Scientist: How does a small helical protein grip a surface where exposed hydrocarbon sits among backbone polar groups and charged loops? It has to cover the greasy parts without stranding polar atoms away from water. That is the problem posed by our target, the type III secretion chaperone SycN from Succinatimonas.

The target sequence is: MIDREINELESRWGVSFSSFSKENPLSFRWNGLDYCLESSKGEEEFLIMSLSFPVASYDKHTLMMFLSECSVFNRHSIEFSVGFAKDRIMLLTKLSSDISAMDIENSVLNLKTIYDKVINGE

The starting binder, 63 residues long, is: MSEAKKLFLEAAIELGKKYKKKAEENPDYYDDYMSDYYRLLDYVKKIEDEGKEAEKIFLEEVN

The predicted pose of the binder on its target:
């Protein structure tokens, strides 16, 4: 159950989250970046983890690097996509609704790694 | 459209041109490059409030 896994994350991270549901995404900030865990809105049930940041901080070349990072020719430990909303770039990954707390934590770390690769040239 | 939306669209257009050109130049990888092209188009179509206009501009500039 996702509720049990969220409770485990609270214990492991020493934090208290608001109730997570289809109407209540889980938002948090880590190392200056905004993360959001939310449920899919359509008929298919899955979760979305996203990392977002303002686009005004970057030039066209940097945006092109983010857009190209999910190319079919690139290899990453996770499959992800790029989104744009509220003048923010979003890195998104789809998660099974059966996901564990460890998998949620790993998704946060994997998205950060992708972000760092682009920003730091790593 | 906002400066941020313009910058995002401009980046997508430049990459879209590159992927279409590479698809034409590399028949063995045509489907892969076109997959990347259509992925960009999908992102452009989802630009908040501007998706239809952005799609129009993208298609005109890239094709």
């Amino acid at each position: 159950m996702i509720d049990r896994e969220i409770n485990e994350l609270e214990s492991r991270w020493g934090v208290s989250f608001s109730s997570f549901s289809k109407e209540n995404p889980l938002s948090f900030r880590w190392n200056g970046l905004d993360y959001c865990l939310e449920s899919s809105k359509g008929e298919e049930e899955f979760l979305i983890m996203s990392l977002s940041f303002p686009v005004a901080s970057y030039d066209k070349h940097t945006l092109m690097m983010f857009l190209s990072e999910c190319s079919v020719f690139n290899r990453h430990s996770i499959e992800f996509s790029v989104g744009f909303a509220k003048d923010r770039i979003m890195l998104l990954t789809k998660l099974s609704s059966d996901i564990s707390a460890m998998d949620i934590e790993n998704s946060v770390l994997n998205l950060k790694t992708i972000y760092d690769k682009v920003i730091n040239g790593e | 459209m906002s400066e941020a939306k313009k910058l995002f669209l401009e980046a997508a257009i430049e990459l879209g041109k590159k992927y279409k050109k590479k698809a034409e130049e590399n028949p063995d990888y045509y489907d892969d490059y076109m997959s990347d092209y259509y992925r960009l188009l999908d992102y452009v179509k989802k630009i908040e409030d501007e998706g239809k206009e952005a799609e129009k501009i993208f298609l005109e500039e890239v094709n």

Colleague: The structures and binding outcomes here are all predictions, with no measured affinities behind them. The binder's first helix lies along the target's Leu63, Met64, Leu67 and Phe84, and its second runs past the target's loop from Cys70 to Phe73. Every residue we name above 50 is the target's, and the rest are the binder's. Each candidate is built on the best design so far, the incumbent, and compared with it.

Scientist: How would E10D change the binder's engagement with the target?

Colleague: It is predicted to strengthen engagement, and this becomes the incumbent. Glu10 in the first helix only grazes the target's Lys60, as does the shorter Asp. Some contacts elsewhere lapse, so the contacts don't explain the gain.

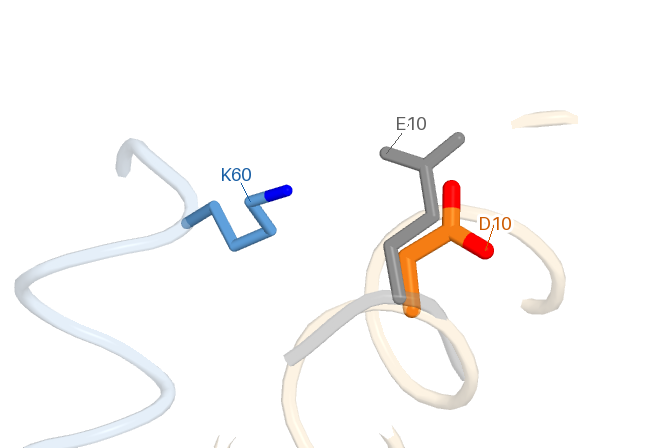
E10D beside the target's Lys60, with the old side chain gray, the new one orange and target residues blue. The close-ups each come from a single predicted structure, whose polar contacts are dashed; the discussion ignores those that don't recur across predictions.

Scientist: Is the candidate with K5E, Y33S, D36K and L40A an upgrade or a downgrade?

Colleague: A large predicted downgrade. Tyr33 had packed against the target's Phe73, and Asp36 had hydrogen bonded to Ser71 and the Val72 backbone. Their replacements hold no steady contact, nor does Ala40, and Glu5 brings like charge near the target's Asp87. The pose shifts, probably because the second helix loses its hold on the loop.

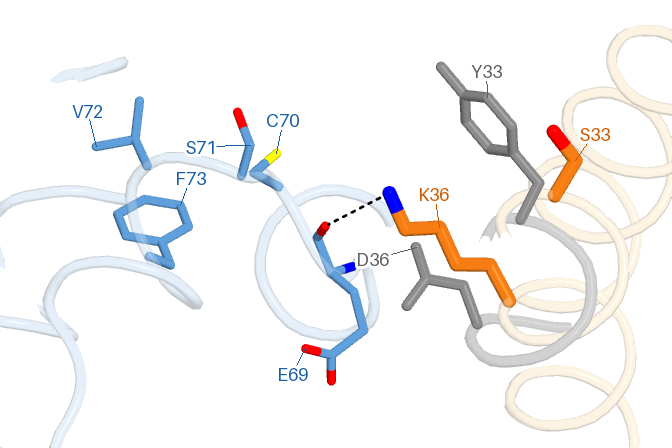
D36K and Y33S near the target's Ser71, Val72 and Phe73.

Scientist: Are S2A, D10A and A11V tolerated without loss of affinity?

Colleague: No, predicted affinity falls sharply. Val11 reaches beyond Ala11's partners, the target's Lys60 and Leu63, to Met64 and Leu67. But Ala2 cannot make Ser2's hydrogen bond to Asp87, and Ala10 drops away from Lys60. Extra packing need not mean a better fit, though no single change can be blamed.

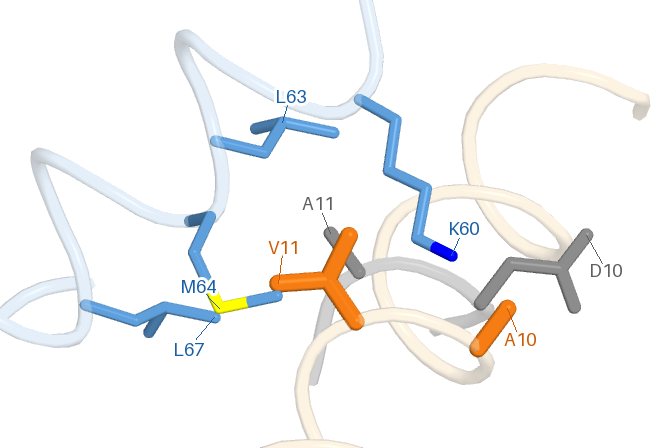
A11V and D10A facing the target's Lys60, Leu63, Met64 and Leu67.

Scientist: Is the interaction likely to be reinforced by A11L, E14K, D32Y and Y33F?

Colleague: No, it is likely badly undermined, and no reliable bound arrangement emerges. In the incumbent, Ala11 sits against the target's helix, Glu14 forms a salt bridge with Lys60, and Asp32 and Tyr33 rest on Phe73. Leucine may crowd the first site, and lysine would turn the salt bridge into repulsion.

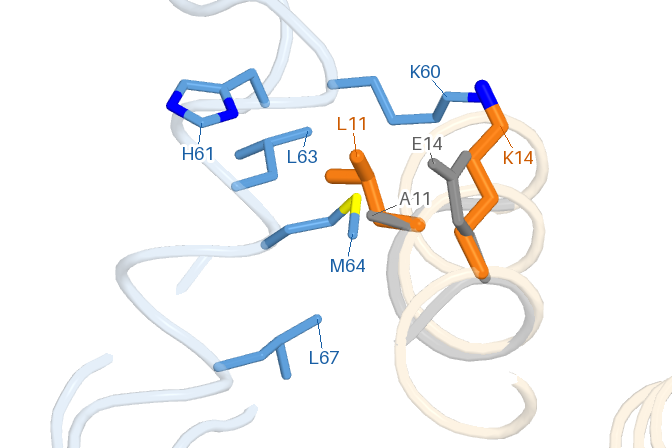
A11L and E14K laid onto the earlier design's pose, near the target's Lys60, Leu63 and Met64.

Scientist: Is binding lower or higher after A4P?

Colleague: Neither; predicted binding is essentially the same, so the incumbent stays. Proline touches the target's Val55 and Asp87 just as alanine does. It probably fits because a helix's first turn doesn't need the amide hydrogen that proline lacks.

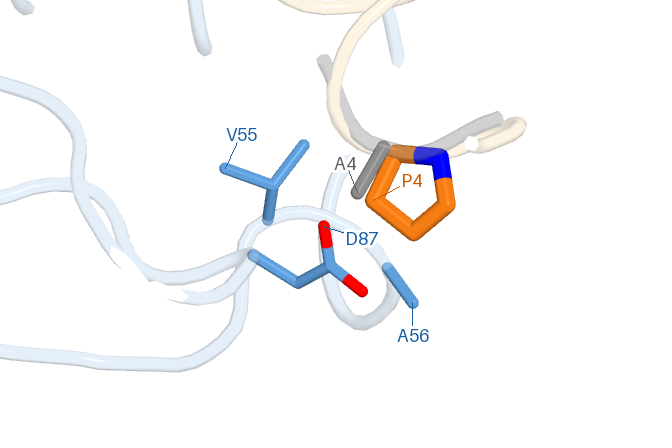
A4P beside the target's Val55, Ala56 and Asp87.

Scientist: What would K18E, D32G, D36E and I47F do to engagement?

Colleague: They are expected to weaken it. Glu36 keeps the hydrogen bond to the target's Val72 backbone but loses the one to Ser71, perhaps because it is too long. Gly32 gives up most of Asp32's contact with the loop, and Glu18 only brushes Met64, where Lys18 had packed. Phe47 lies against Phe84 as isoleucine did.

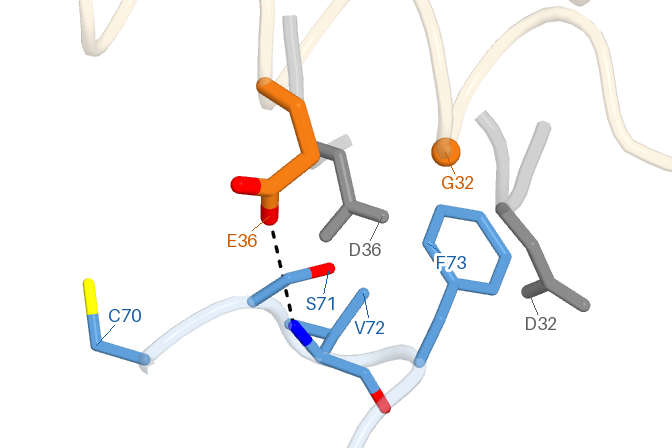
D36E and D32G along the target's loop from Cys70 to Phe73.

Scientist: Do K5S, Y43E and K46R make an upgrade or a downgrade?

Colleague: A predicted upgrade, and the new incumbent. Tyr43, which had only skimmed the target's Val82, gives way to a glutamate lying against Gly83. Ser5 makes less contact with Phe84 than lysine did, and position 46 has no steady partner either way. The binder resettles, with Leu7 moving from Lys60 to Ala56 and Ser2 releasing Asp87. The gain may come from that shift, but the contacts don't settle it.

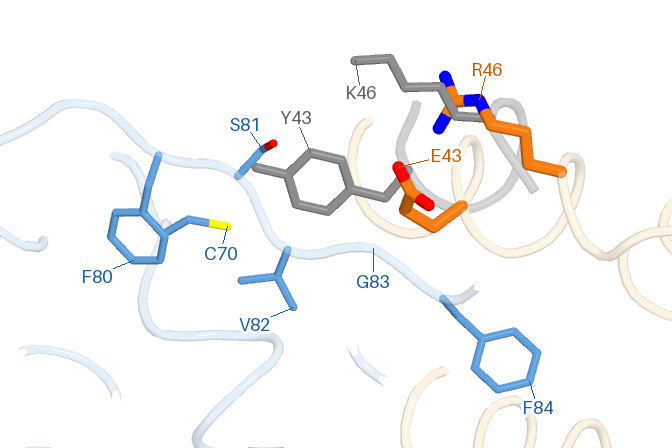
Y43E and K46R by the target's Ser81, Val82, Gly83 and Phe84.

Scientist: Can the binder take L7I, Y19K, Y33N and S35E without losing affinity?

Colleague: No, the predicted loss is severe, and the binder finds no dependable placement. Leu7 had packed against the target's Val55 and Ala56, and Tyr33 against Phe73, while Tyr19 and Ser35 made only glancing contact. Removing both aromatic rings and branching position 7 close to the backbone could each do harm.

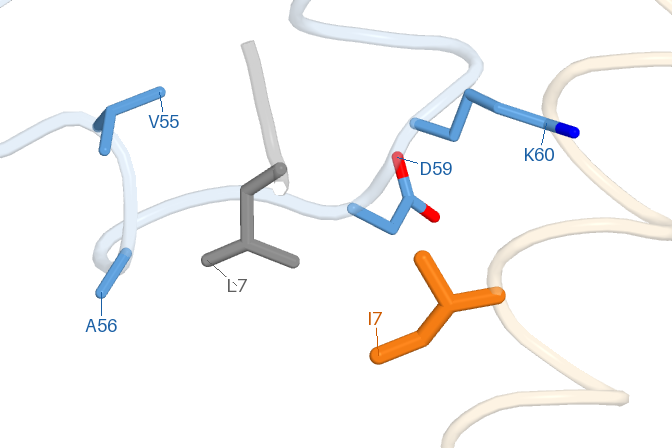
L7I laid onto the earlier design's pose, near the target's Val55 and Ala56.

Scientist: Are A4G, L15Q, E43F and I47M likely to reinforce the interaction?

Colleague: Yes, it is likely reinforced, and this takes over as incumbent. Where Glu43 met the target's Gly83, Phe43 packs against Cys70, Ser81 and Val82, and a nonpolar ring plausibly suits that patch. Gln15 trades Leu67 for Met64 while keeping Ser68, Met47 stays on Phe84, and Gly4 makes only light contact. Ser2 regains its hydrogen bond to Asp87, and Phe8 reaches Val82. The credit belongs to the set.

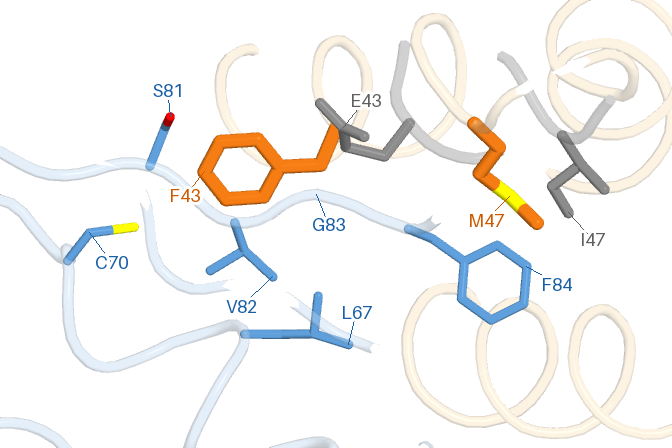
E43F and I47M by the target's Cys70, Ser81, Val82 and Phe84.

Scientist: Does binding go up or down with G4R, A11M and Y19T?

Colleague: Far down, by prediction, with no trustworthy model of the complex. Gly4 had lain lightly by the target's Val55, Phe84 and Asp87, Ala11 against Leu63, and Tyr19 against Ser68. Valine, leucine and methionine at 11 each appear in a much poorer candidate, which suggests little room there, though none comes alone.

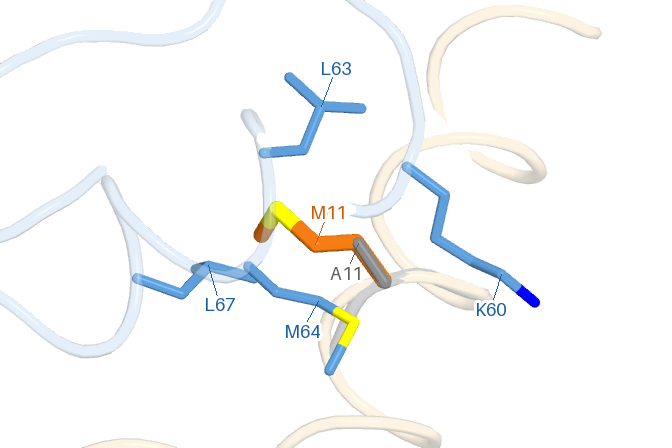
A11M laid onto the earlier design's pose, near the target's Leu63, Met64 and Leu67.

Scientist: How would S5E alone affect engagement?

Colleague: It weakens the modelled engagement. Glutamate packs against the target's Phe84 as serine does, but Leu7 loses Ala56, Phe8 loses Gly83 and Tyr19 loses Ser68. The target's Asp87 is nearby, so the added negative charge may unsettle the first helix.

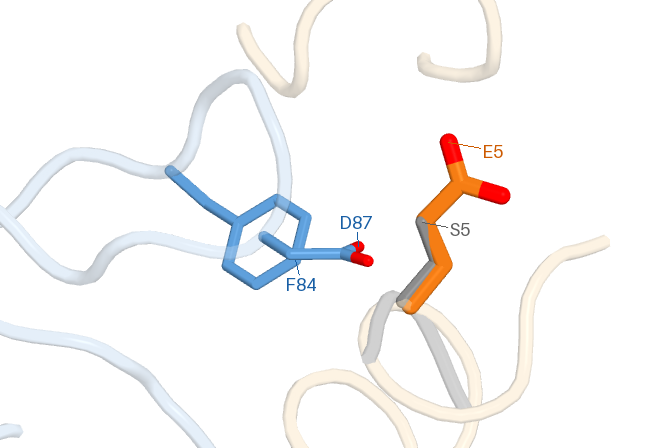
S5E near the target's Phe84 and Asp87.

Scientist: Would S2R, F8W, R39V and M47E be an upgrade or a downgrade?

Colleague: A downgrade in the predictions. Arg2 turns the hydrogen bond with the target's Asp87 into a salt bridge, and Trp8 keeps Phe8's partners. But Val39 cannot supply Arg39's hydrogen bond to the Cys70 backbone, Glu47 puts charge against Phe84, and Glu48 loses its salt bridge to Lys86. Those costs may outweigh the new ion pair.

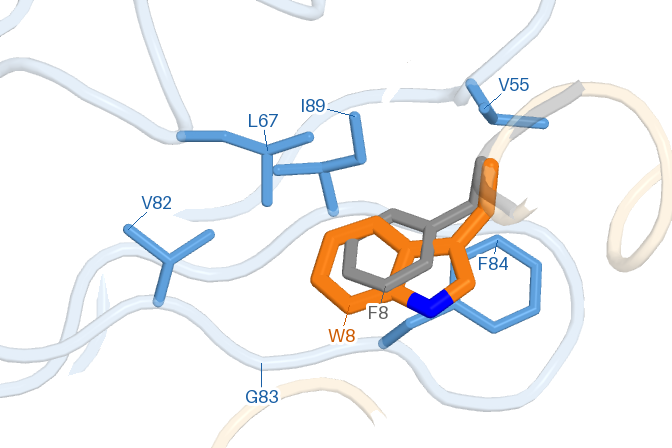
F8W among the target's Leu67, Val82, Gly83, Phe84 and Ile89.

Scientist: Is F8M tolerated with affinity intact?

Colleague: No, some computed affinity is lost. Phe8 nestles among the target's Leu67, Val82, Gly83, Phe84 and Ile89. Methionine picks up Val55 but lets go of Val82 and Gly83, and the binder's Phe43 moves off Cys70 and Ser81. A flat, rigid ring probably fills this hollow better than a flexible chain.

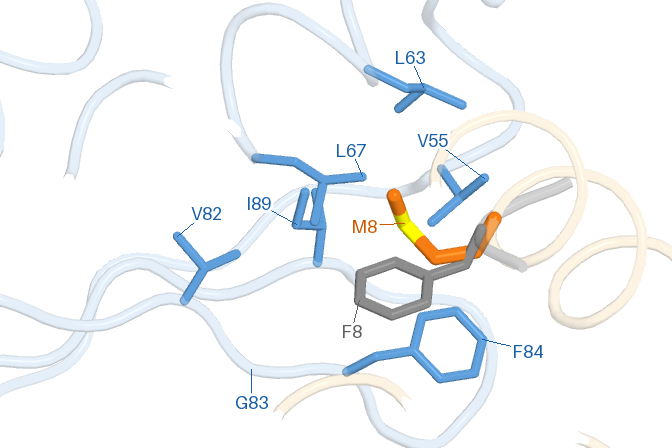
F8M amid the target's Val55, Leu67, Val82, Gly83, Phe84 and Ile89.

Scientist: Is Q15R likely to reinforce the interaction?

Colleague: No, it is likely undermined. Arginine keeps glutamine's contacts with the target's Met64 and Ser68, while the binder's Tyr19, a turn along the helix, loses Ser68. The long, charged side chain finds no acidic partner and may disturb its neighbor.

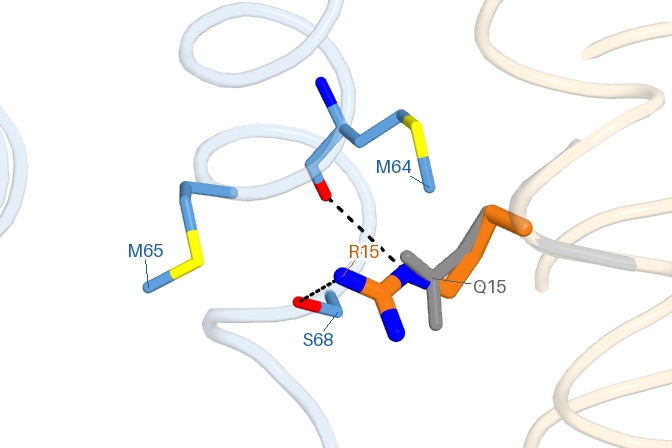
Q15R beside the target's Met64, Met65 and Ser68.

Scientist: Is binding lower or higher after D36K, F43E, M47L and E48H?

Colleague: It is predicted to be much lower. Lys36 touches the target's Ser71 but makes neither of aspartate's hydrogen bonds. Glu43 retains only Val82 from the ring's patch, though Leu47 still meets Phe84. Glu48 had a backbone hydrogen bond with Phe84, packing against Ala85 and a salt bridge to Lys86, and histidine keeps none of them. Several anchors give way together.

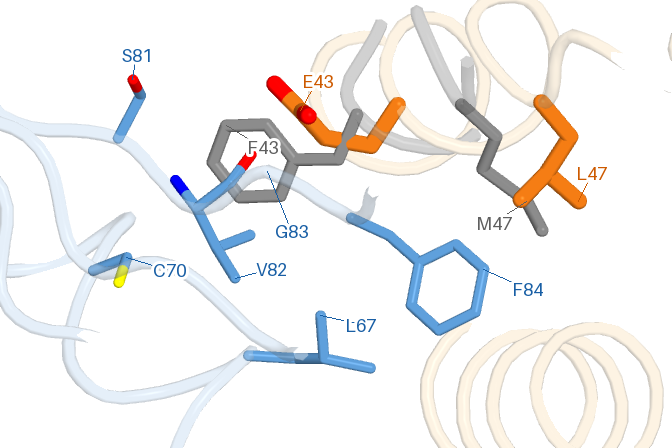
F43E and M47L by the target's Cys70, Ser81, Val82 and Phe84.

Scientist: How would F8W, D10N and F43L change engagement?

Colleague: They greatly weaken it in the model. Leu43 only grazes the target's Leu67 and Val82, leaving the patch Phe43 had covered. Trp8 keeps most of Phe8's partners but loses Gly83, and Asn10 brushes Lys60 as aspartate did. Glu48 also slips from Phe84 and Ala85. Staying hydrophobic is apparently not enough; shape seems to matter too.

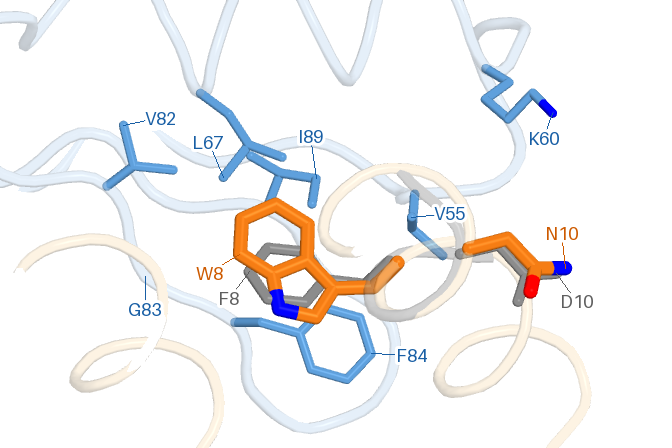
F8W and D10N near the target's Lys60, Leu67, Gly83 and Phe84.

Scientist: Is D36T by itself an upgrade or a downgrade?

Colleague: A steep predicted downgrade. Threonine still hydrogen bonds to the target's Val72 backbone, but loses aspartate's bond to Ser71 and its packing on Val72. Contacts along the first helix rearrange too. Lysine and glutamate also forfeit the Ser71 bond, so I infer that a short carboxylate has the reach and geometry to hold both partners.

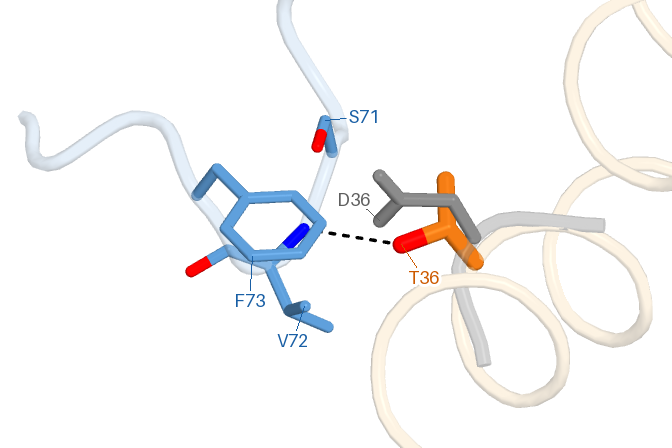
D36T against the target's Ser71, Val72 and Phe73.

Scientist: Are Q15L, D32L and F43E tolerated without loss of affinity?

Colleague: No, affinity is expected to drop. Leu15 swaps the target's Met64 for Leu67, and Leu32 meets Val72 and Phe73 as aspartate did. Glu43 loses Cys70 and Ser81, and Arg39's backbone hydrogen bond moves from Cys70 to Leu67. Glutamate at 43 belonged to an earlier incumbent, but it seems to cover this patch less well than phenylalanine.

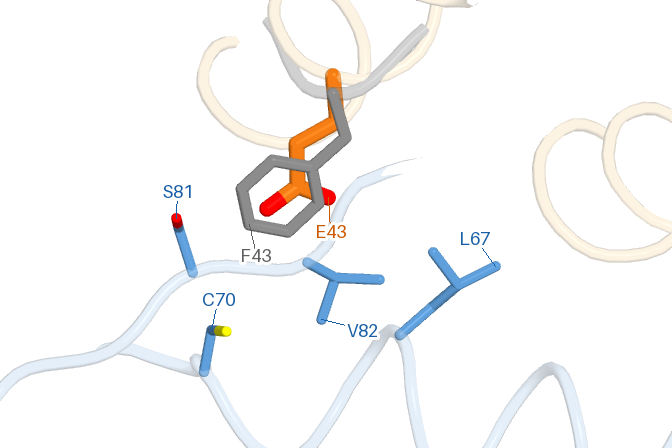
F43E facing the target's Leu67, Cys70, Ser81 and Val82.

Scientist: Is S35N likely to reinforce the interaction?

Colleague: No, it is likely left as is, and the incumbent stands. Ser35 only skims the target's Val72, and asparagine makes no lasting contact, so little seems to be at stake on this edge of the second helix.

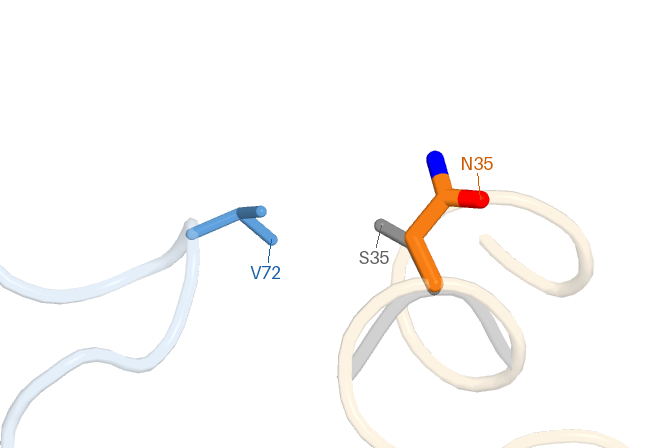
S35N near the target's Val72.

Scientist: Which design comes out best overall?

Colleague: The one carrying A4G, K5S, E10D, L15Q, Y43F, K46R and I47M relative to the start. It is predicted to bind far better than the starting design, with a confidently modelled interface.

Its sequence is: MSEGSKLFLDAAIEQGKKYKKKAEENPDYYDDYMSDYYRLLDFVKRMEDEGKEAEKIFLEEVN

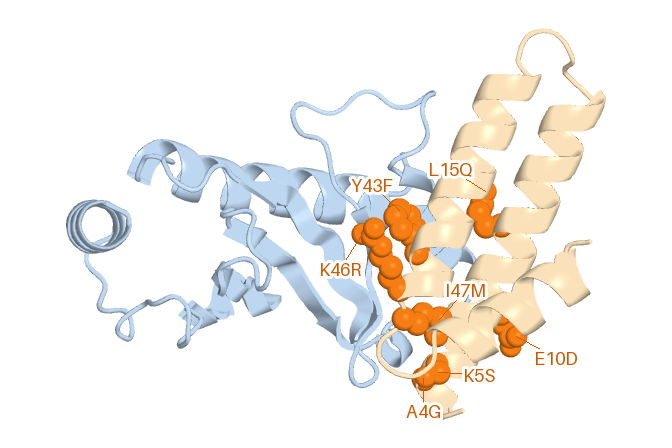
The final complex, with the target pale blue, the binder pale orange and side chains that differ from the start as orange spheres.

Scientist: So what does this target want from a binder?

Colleague: The predictions favor well-fitted nonpolar packing bordered by precise polar contacts. The clearest preferences, from single changes, are phenylalanine over methionine at 8, in the hollow by the target's Leu67 and Phe84, and aspartate over threonine at 36, bonding to Ser71 and the Val72 backbone. Single changes also favor serine over glutamate at 5 and glutamine over arginine at 15.

Combined changes give softer support to phenylalanine at 43 over the target's Cys70, Ser81 and Val82, a small alanine at 11 against Leu63, and tyrosine at 33 on Phe73. They also point to keeping Arg39 for the Cys70 backbone and Glu48 for Lys86. Position 35 tolerates asparagine, and position 4 accepts proline in an earlier incumbent.

The predictions argue against bulk at 11, negative charge at 5, swapping out the phenylalanines at 8 and 43, and any side chain at 36 that gives up the hydrogen bond to the target's Ser71.